# Editing a minibinder against a TetR family regulator

The target is the TetR family transcriptional regulator C-terminal domain-containing protein from the Bacillus cereus group.

Target sequence: GSQKRNLLFSDTNTKESLKSFFYQHIEKCYSDDIPKGCIITNSSLLIGQIDPSIEEILINDFNELEKAFKQVIEEGEKKGEISQEDDTELVAYSLLSVNHSLSLMSMYKKEKKIAYNLVDKSIADL

Starting binder sequence: DDDDKDEAKKLFKEIYKEARKEYEEIKKNAGDGDGLAILQAAHDFFNNTLEALQEALEALDDD

The predicted pose of the binder on its target:
């Protein structure tokens, strides 16, 4: 329940947990033999070419990820750990955008420290 | 070419089905306050869906 904590997901507060999540994503993007950004770009080009039912599946999975970000933000707001000045949906979209940008940054060979700085800035604005 | 597209779609859906089972089980067992666990599961699920699409694309290139 509400007291469930895990070192794998950080156990201090919402902002630190989100940073840990994004840091793990950065390390995965930059350490793979096949760039994840390349996969995302190819998938975007082929969604309409492969099959409308596959496109619908990808859209639904994207929506699930958005919902998950929204839930994290809502829980952080309830705990007083995230500001309530902005629309929760807009904040979730912003974090979703950061997530995709990290994949693209690895594809374009941007220095990893820039990816970490983007995450730090994005979380500080919460 | 139509046969190749059908095989690629079948491969995608087979891999996707297993990834979805894992995600749905995590969501089923999740409760209030489990948002970070759900986020990690959704992220893994999204990446597994993209991996399934990549494998389907590679099957098309072999022909």

All structures and binding effects here are computed estimates that only experiments could confirm.

## Round 1: Y23F + L36M + N47D

Predicted binding is improved over the starting design. In binder helix 2, flexible Met36 keeps leucine's contacts with target Ser17 and Val72 and also reaches Phe9 and Leu18. Asp47 forms a salt bridge with target Lys28, where asparagine had no steady partner. In helix 1, Phe23 still rests against target Glu64 but loses tyrosine's hydrogen bond. The added packing and charge pairing plausibly outweigh that loss. This design becomes the reference.

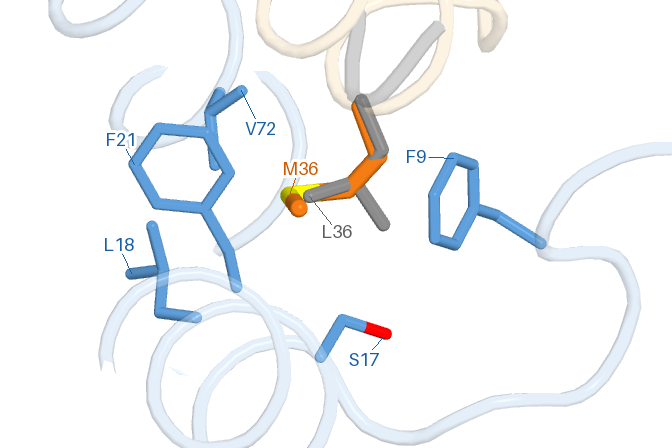
L36M beside target Phe9, Ser17, Leu18, Phe21 and Val72, with the old side chain gray, the new one orange and target residues blue. Here and below, any dashes link polar atoms that lie close in one sampled model; the description keeps to bonds found in a majority of the models.

## Round 2: G35S + L39F

Predicted binding is essentially unchanged. In helix 2, the larger Phe39 adds target Leu65 and Leu96 to leucine's hydrophobic partners. Ser35 meets target Gln71 and Val72 and hydrogen-bonds to Glu75, but binder Gly33 loses its backbone bond to that glutamate. Gains and losses may cancel, and the reference stays.

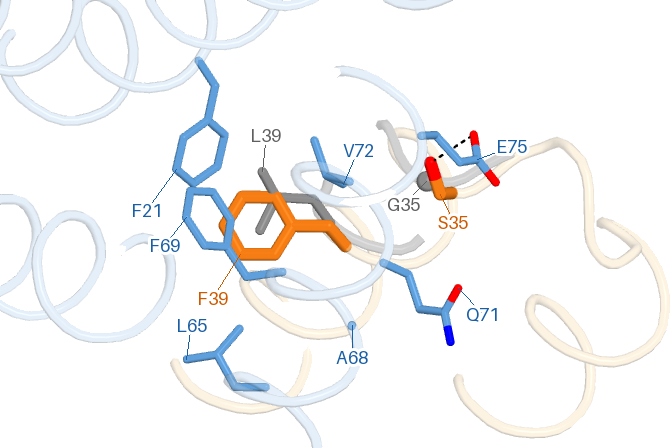
L39F and G35S with target Phe21, Leu65, Ala68, Phe69, Gln71, Val72 and Glu75.

## Round 3: K13L + E51K

The modelled interaction gets stronger. In helix 1, Leu13 gives up lysine's salt bridge to target Asp51 and hydrogen bond to Ser53, and only grazes Ile57. In helix 2, Glu51 had brushed target Lys36, while Lys51 has no steady partner. Binder Leu57 gains contact with target Gln49, but the contacts do not readily explain the improvement. Both edits enter the reference.

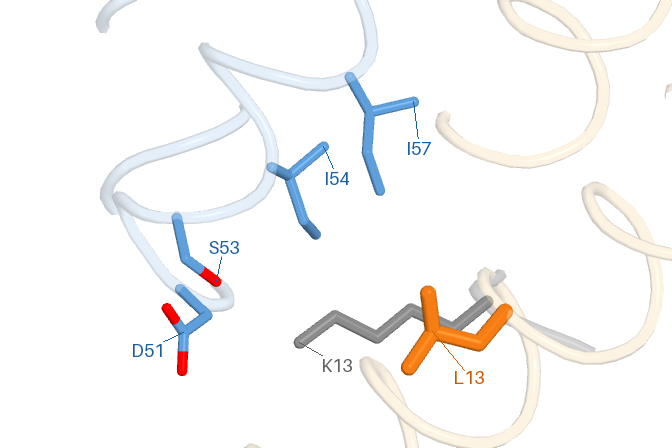
K13L near target Asp51, Ser53, Ile54 and Ile57.

## Round 4: D32Q + M36D + I38V

Computed binding goes down sharply. Asp36 trades methionine's packing for a hydrogen bond to target Ser17. Placing a charge beside target Phe9, Leu18 and Val72 is the likely cost, since it must shed water without a charged partner. Gln32 in the binder loop loses a faint contact with target Glu75, and Val38 stays peripheral. The edits are dropped.

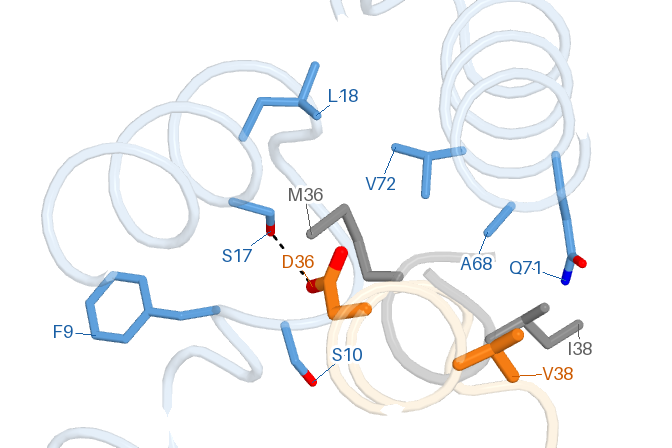
M36D and I38V with target Phe9, Ser10, Ser17, Leu18, Ala68, Gln71 and Val72.

## Round 5: L13N + F46W + L50M

Computed binding holds about level. In helix 2, Trp46 keeps phenylalanine's contacts with target Ile40 and Asp61 and extends to Leu65 and His100, suggesting room for a larger ring. Met50 sits more loosely against target Ile39 and Ile40 than leucine did, and Asn13 has no lasting contact. The reference is retained.

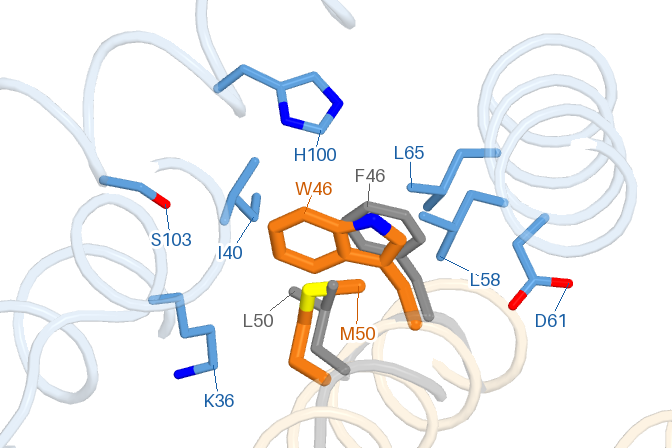
F46W and L50M among target Lys36, Ile40, Leu58, Asp61, Leu65, His100 and Ser103.

## Round 6: Y16D + I38L + A56F

This variant is predicted to bind much worse. Tyr16 in helix 1 lay against target Ile57 and hydrogen-bonded to Asp61. Asp16 loses both contacts and puts a negative charge near Asp61, which probably repels it. In helix 2, Phe56 fits more closely against target Ile50, while Leu38 remains marginal. None is kept.

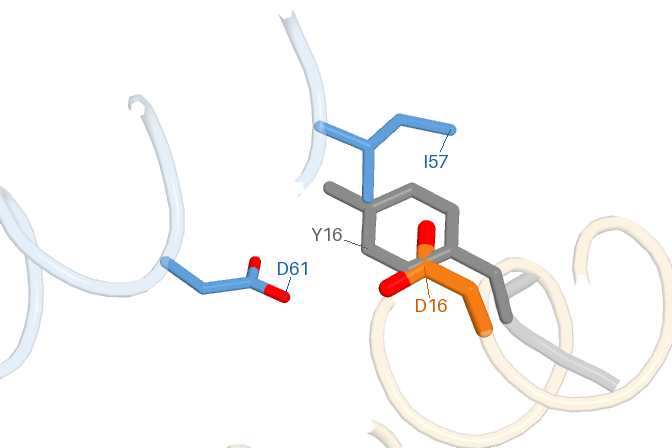
Y16D next to target Ile57 and Asp61.

## Round 7: I38E + D47S + A56H

Predicted binding is greatly reduced. Ser47 cannot make the salt bridges that Asp47 forms with target Lys28 and Lys36 in the reference, a plausible source of the decline. Glu38 gains a hydrogen bond to target Gln71, and His56 only skims Ile54. Binder Phe12, Phe23 and Gly33 also lose contacts, so the cost may be spread out. The reference stands.

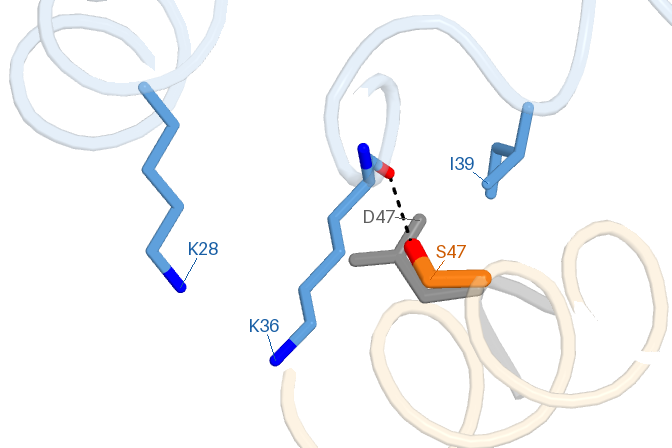
D47S with target Lys28, Lys36 and Ile39.

## Round 8: K9R + G35S + L50I

The modelled interaction gets weaker. In helix 1, Arg9 preserves lysine's salt bridge to target Asp51 but not its hydrogen bond to Ser53. Ile50, branched closer to the backbone than leucine, exchanges target Ile40 for Pro35. Ser35 again bonds to target Glu75 while binder Gly33 lets go. Any of these could contribute, and the set is discarded.

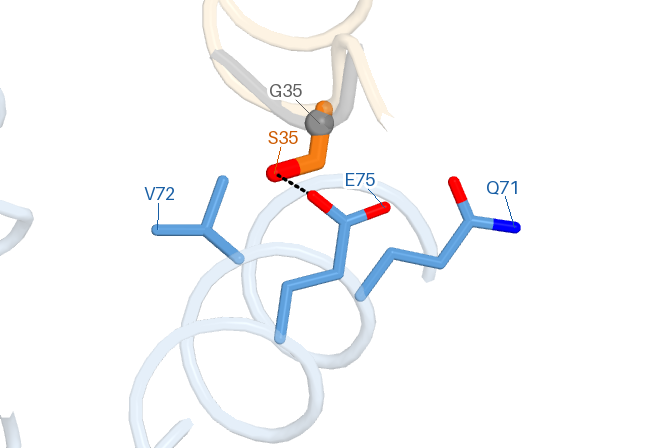
G35S beside target Gln71, Val72 and Glu75.

## Round 9: K5S + D34S + D44N

The combination is computed to be unfavorable. Ser5, early in helix 1, loses the contact that the longer lysine made with target Gln49. Asn44 in helix 2 loses a faint one with target Lys28, and Ser34 in the loop stays peripheral. Removing two acidic groups may also weaken attraction to the target's basic residues. Nothing carries forward.

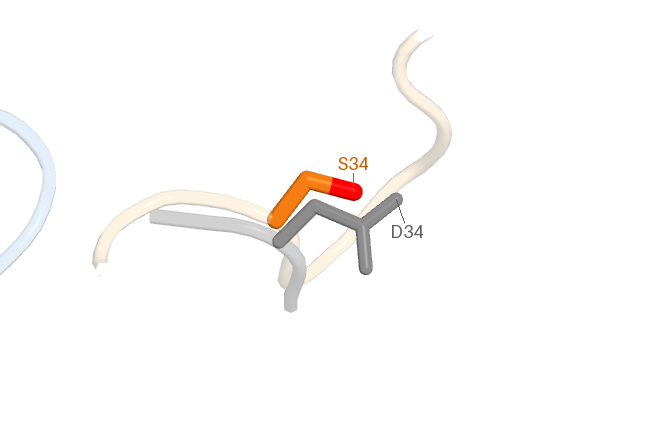
D34S, with no target residue close enough to be drawn.

## Round 10: F12R + H43G + L53W

Computed binding goes down steeply, and the binder shifts on the target. In helix 1, Phe12 covered target Ile54 and Ile57, whereas charged Arg12 reaches only Ile54. In helix 2, Gly43 loses histidine's contacts with target Phe21 and His25, and glycine tends to loosen helices. Bulky Trp53 adds target Ile54 to its Leu46 contact and may contribute to the shift. The edits are set aside.

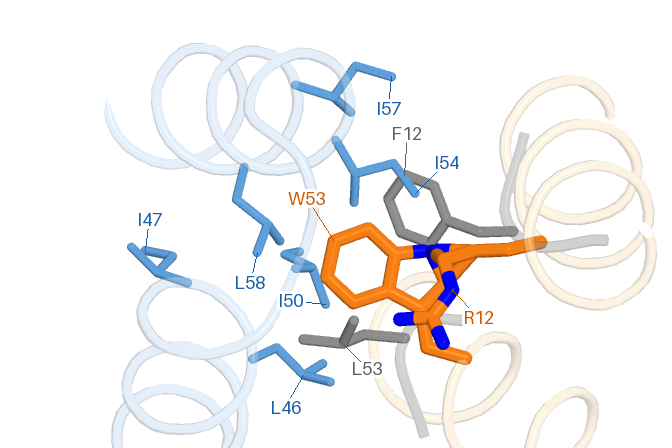
L53W and F12R with target Leu46, Ile47, Ile50, Ile54, Ile57 and Leu58.

## Round 11: Y16A + H43Q + F45L

Predicted binding is about the same. Gln43 stays against target Phe21, adds Leu65, and hydrogen-bonds to Asn99 where histidine bonded to His25. Leu45 in helix 2 meets target Asp61 as phenylalanine did. Ala16 still touches target Ile57 but cannot bond to Asp61, a loss that may offset gains elsewhere. The reference does not change.

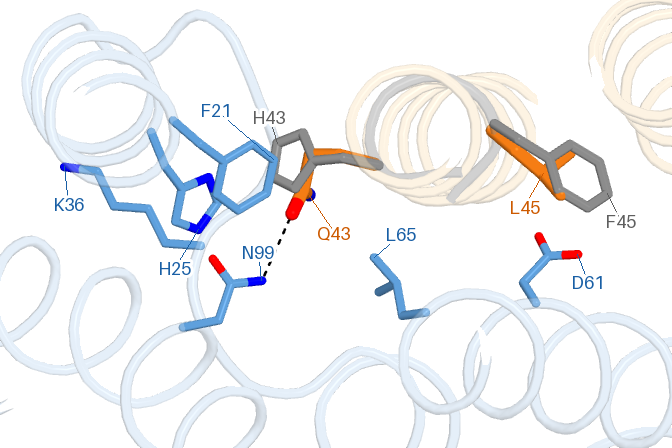
H43Q and F45L with target Phe21, His25, Lys36, Asp61, Leu65 and Asn99.

## Round 12: F12L + L39A + L50A

The design is predicted to bind far worse, with no reliable placement on the target. All three edits shrink hydrophobic side chains. Phe12 had covered target Ile54 and Ile57; Leu39 had nestled among Phe21, Ala68, Phe69 and Val72; and Leu50 had met Ile39 and Ile40. Too little nonpolar surface probably remains to anchor the binder. The original residues stay.

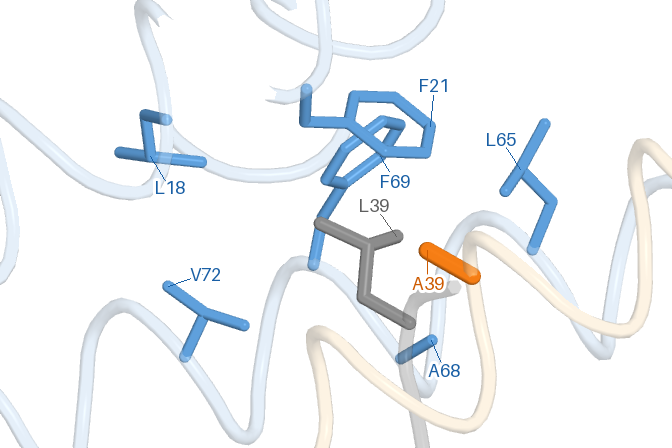
L39A amid target Leu18, Phe21, Leu65, Ala68, Phe69 and Val72.

## Round 13: A8L + Y16F + G35A

The modelled interaction gets much weaker. In helix 1, Leu8 loses alanine's contact with target Ile50, perhaps because it fits less well. Phe16 keeps target Ile57 but lacks the hydroxyl that bonded to Asp61; Ala16 lacked it too without an overall decline, so this is an uncertain culprit. Ala35 touches target Gln71, Val72 and Glu75, but both backbone bonds to Glu75 disappear. The set is dropped.

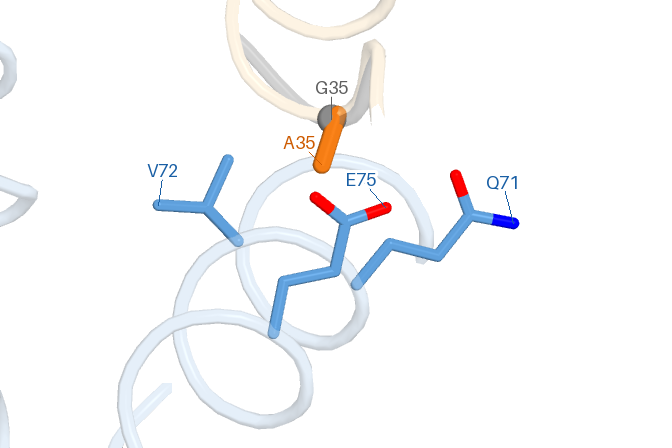
G35A near target Gln71, Val72 and Glu75.

## Round 14: I38L + L50F + A56G

These edits are computed to be strongly unfavorable. Phe50 keeps target Ile39 but loses Ile40, suggesting that a flat ring fits less well than leucine. Gly56 loses alanine's light contact with target Ile50 and may destabilize helix 2. Leu38 makes the same faint contacts as isoleucine. The reference is kept.

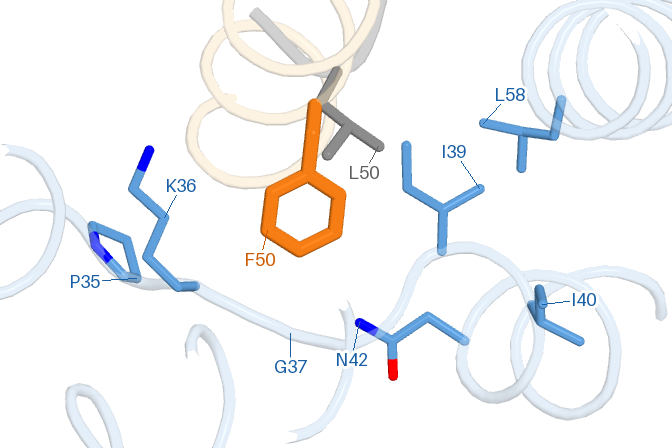
L50F with target Pro35, Lys36, Gly37, Ile39, Ile40, Asn42 and Leu58.

## Round 15: R20K + H43Q + F45L

Computed binding goes up. Gln43 again lies against target Phe21 and bonds to Asn99, and Leu45 meets Asp61. Neither Arg20 nor Lys20 in helix 1 has a steady target contact, and binder Tyr16 loses its bond to Asp61. Relative to round 11, this design keeps Tyr16 and carries Lys20. Either could account for the better result, and the contacts do not settle it. This becomes the reference.

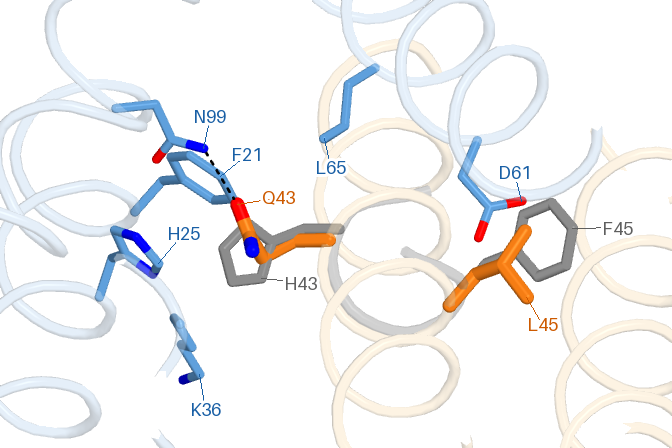
H43Q and F45L among target Phe21, His25, Lys36, Asp61, Leu65 and Asn99.

## Round 16: M36Q + L53A + A56Q

Predicted binding is substantially reduced. Gln36 is similar to methionine in length but polar, and loses target Phe9 and Leu18. Ala53 gives up leucine's contact with target Ile47, and Gln56 finds no partner. Binder Lys5, Ala8 and Leu60 also lose their contacts with target Gln49 or Ile50. Reduced hydrophobic coverage is the likely cause, and the edits are discarded.

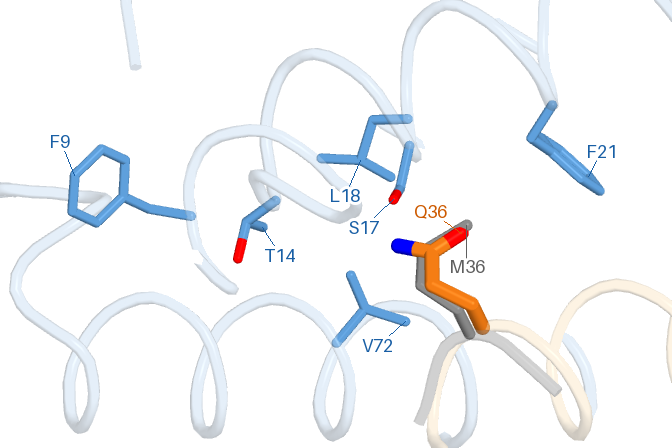
M36Q with target Phe9, Thr14, Ser17, Leu18, Phe21 and Val72.

## Round 17: L45W + F46M + L57A

This variant is predicted to bind markedly worse. Met46 leaves phenylalanine's partners, target Ile40, Leu65 and His100, for Asp61 and Phe62. Late in helix 2, Ala57 only brushes target Leu46, where leucine engaged both Leu46 and Ile50. Trp45 adds target Glu64, apparently too little to compensate. The reference stays.

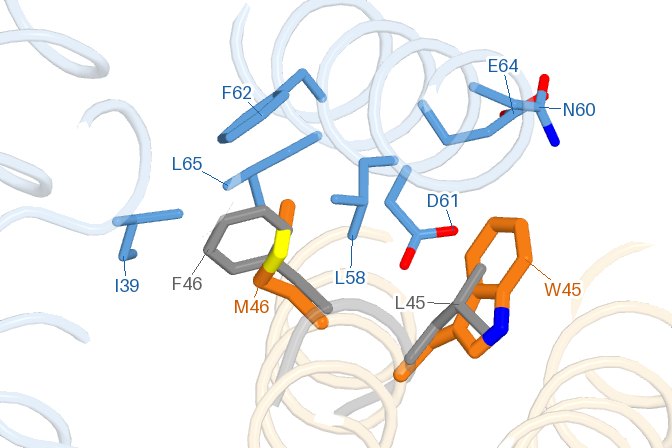
F46M and L45W near target Ile39, Leu58, Asn60, Asp61, Phe62, Glu64 and Leu65.

## Round 18: G33R + G35V + L39M

Computed binding goes down. Arg33 and Val35 lose the backbone hydrogen bonds that the glycines made to target Glu75, possibly because side chains alter the turn into helix 2. Val35 rests against target Val72 and Glu75 instead. Met39 gains target Leu18 while binder Met36 loses it, so that contact merely changes hands. None is carried forward.

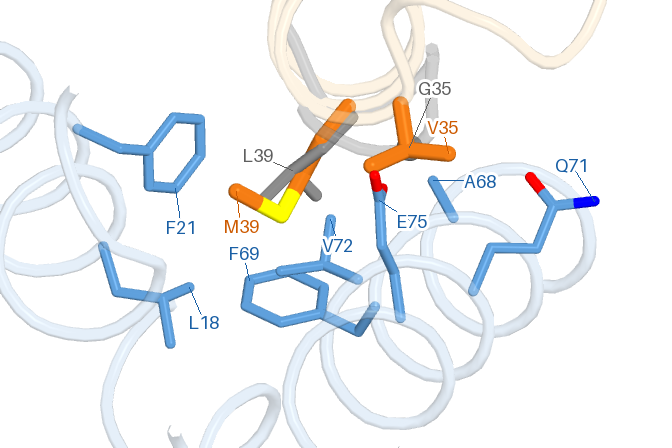
L39M and G35V with target Leu18, Phe21, Ala68, Phe69, Gln71, Val72 and Glu75.

## Round 19: F12W + T49K + K51Y

The modelled interaction gets far weaker. In helix 2, Lys49 stays near target Leu58 and Asp61 but loses threonine's hydrogen bond to Asp61, and no salt bridge replaces it. Trp12 keeps target Ile54 and Ile57, though its bulk may explain why nearby binder Lys5 and Ala8 lose their contacts. Tyr51 has no steady partner. The edits are not kept.

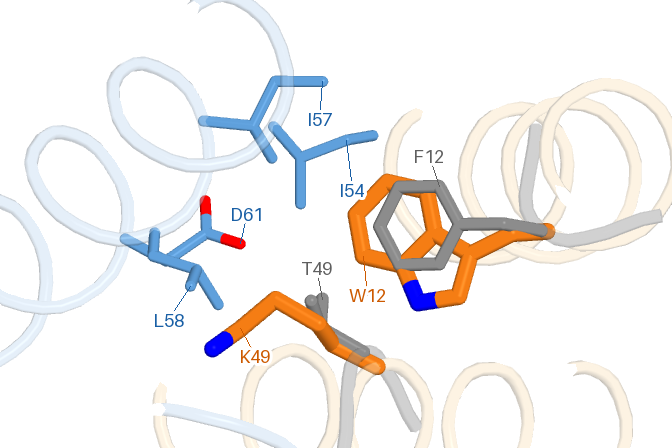
T49K and F12W with target Ile54, Ile57, Leu58 and Asp61.

## What this target wants from a binder

The best design comes from round 15 and carries K13L + R20K + Y23F + L36M + H43Q + F45L + N47D + E51K. It is predicted to bind far better than the start, with a confidently modelled interface.

Final binder sequence: DDDDKDEAKKLFLEIYKEAKKEFEEIKKNAGDGDGMAILQAAQDLFDNTLKALQEALEALDDD

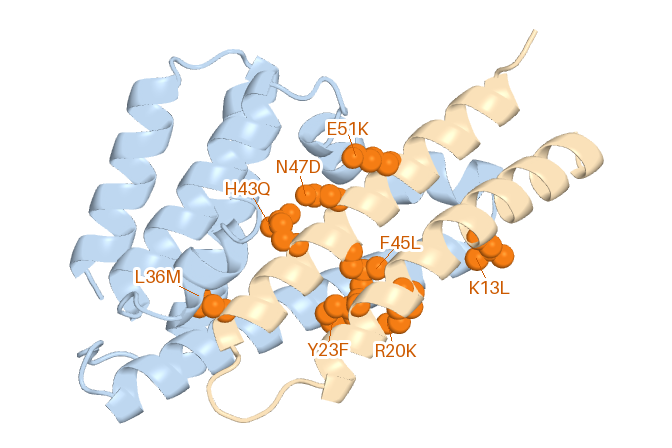
The final complex, with the target pale blue, the binder pale orange and side chains that differ from the start as orange spheres.

Because edits came in groups, each positional preference is an inference. The predictions favor a hydrophobic face on binder helix 2: methionine at 36 for target Phe9, Leu18 and Val72; leucine or phenylalanine at 39 near Phe21 and Phe69; an aromatic ring at 46 for Ile40, Leu65 and His100; and leucines at 50, 53 and 57 along the stretch from Ile39 to Ile50. On helix 1, they favor small Ala8 against target Ile50 and Phe12 over Ile54 and Ile57.

Among polar contacts, they favor binder Lys9 with target Asp51, Gln43 with Asn99, Asp47 with Lys28, and Thr49 with Asp61. Glycines at binder 33 and 35 appear to let the backbone reach target Glu75.

The predictions argue against polar residues at binder 36, negative charge near target Asp61, and shrinking the hydrophobic anchors. Extra bulk alone brings no clear predicted gain, even when it adds contacts.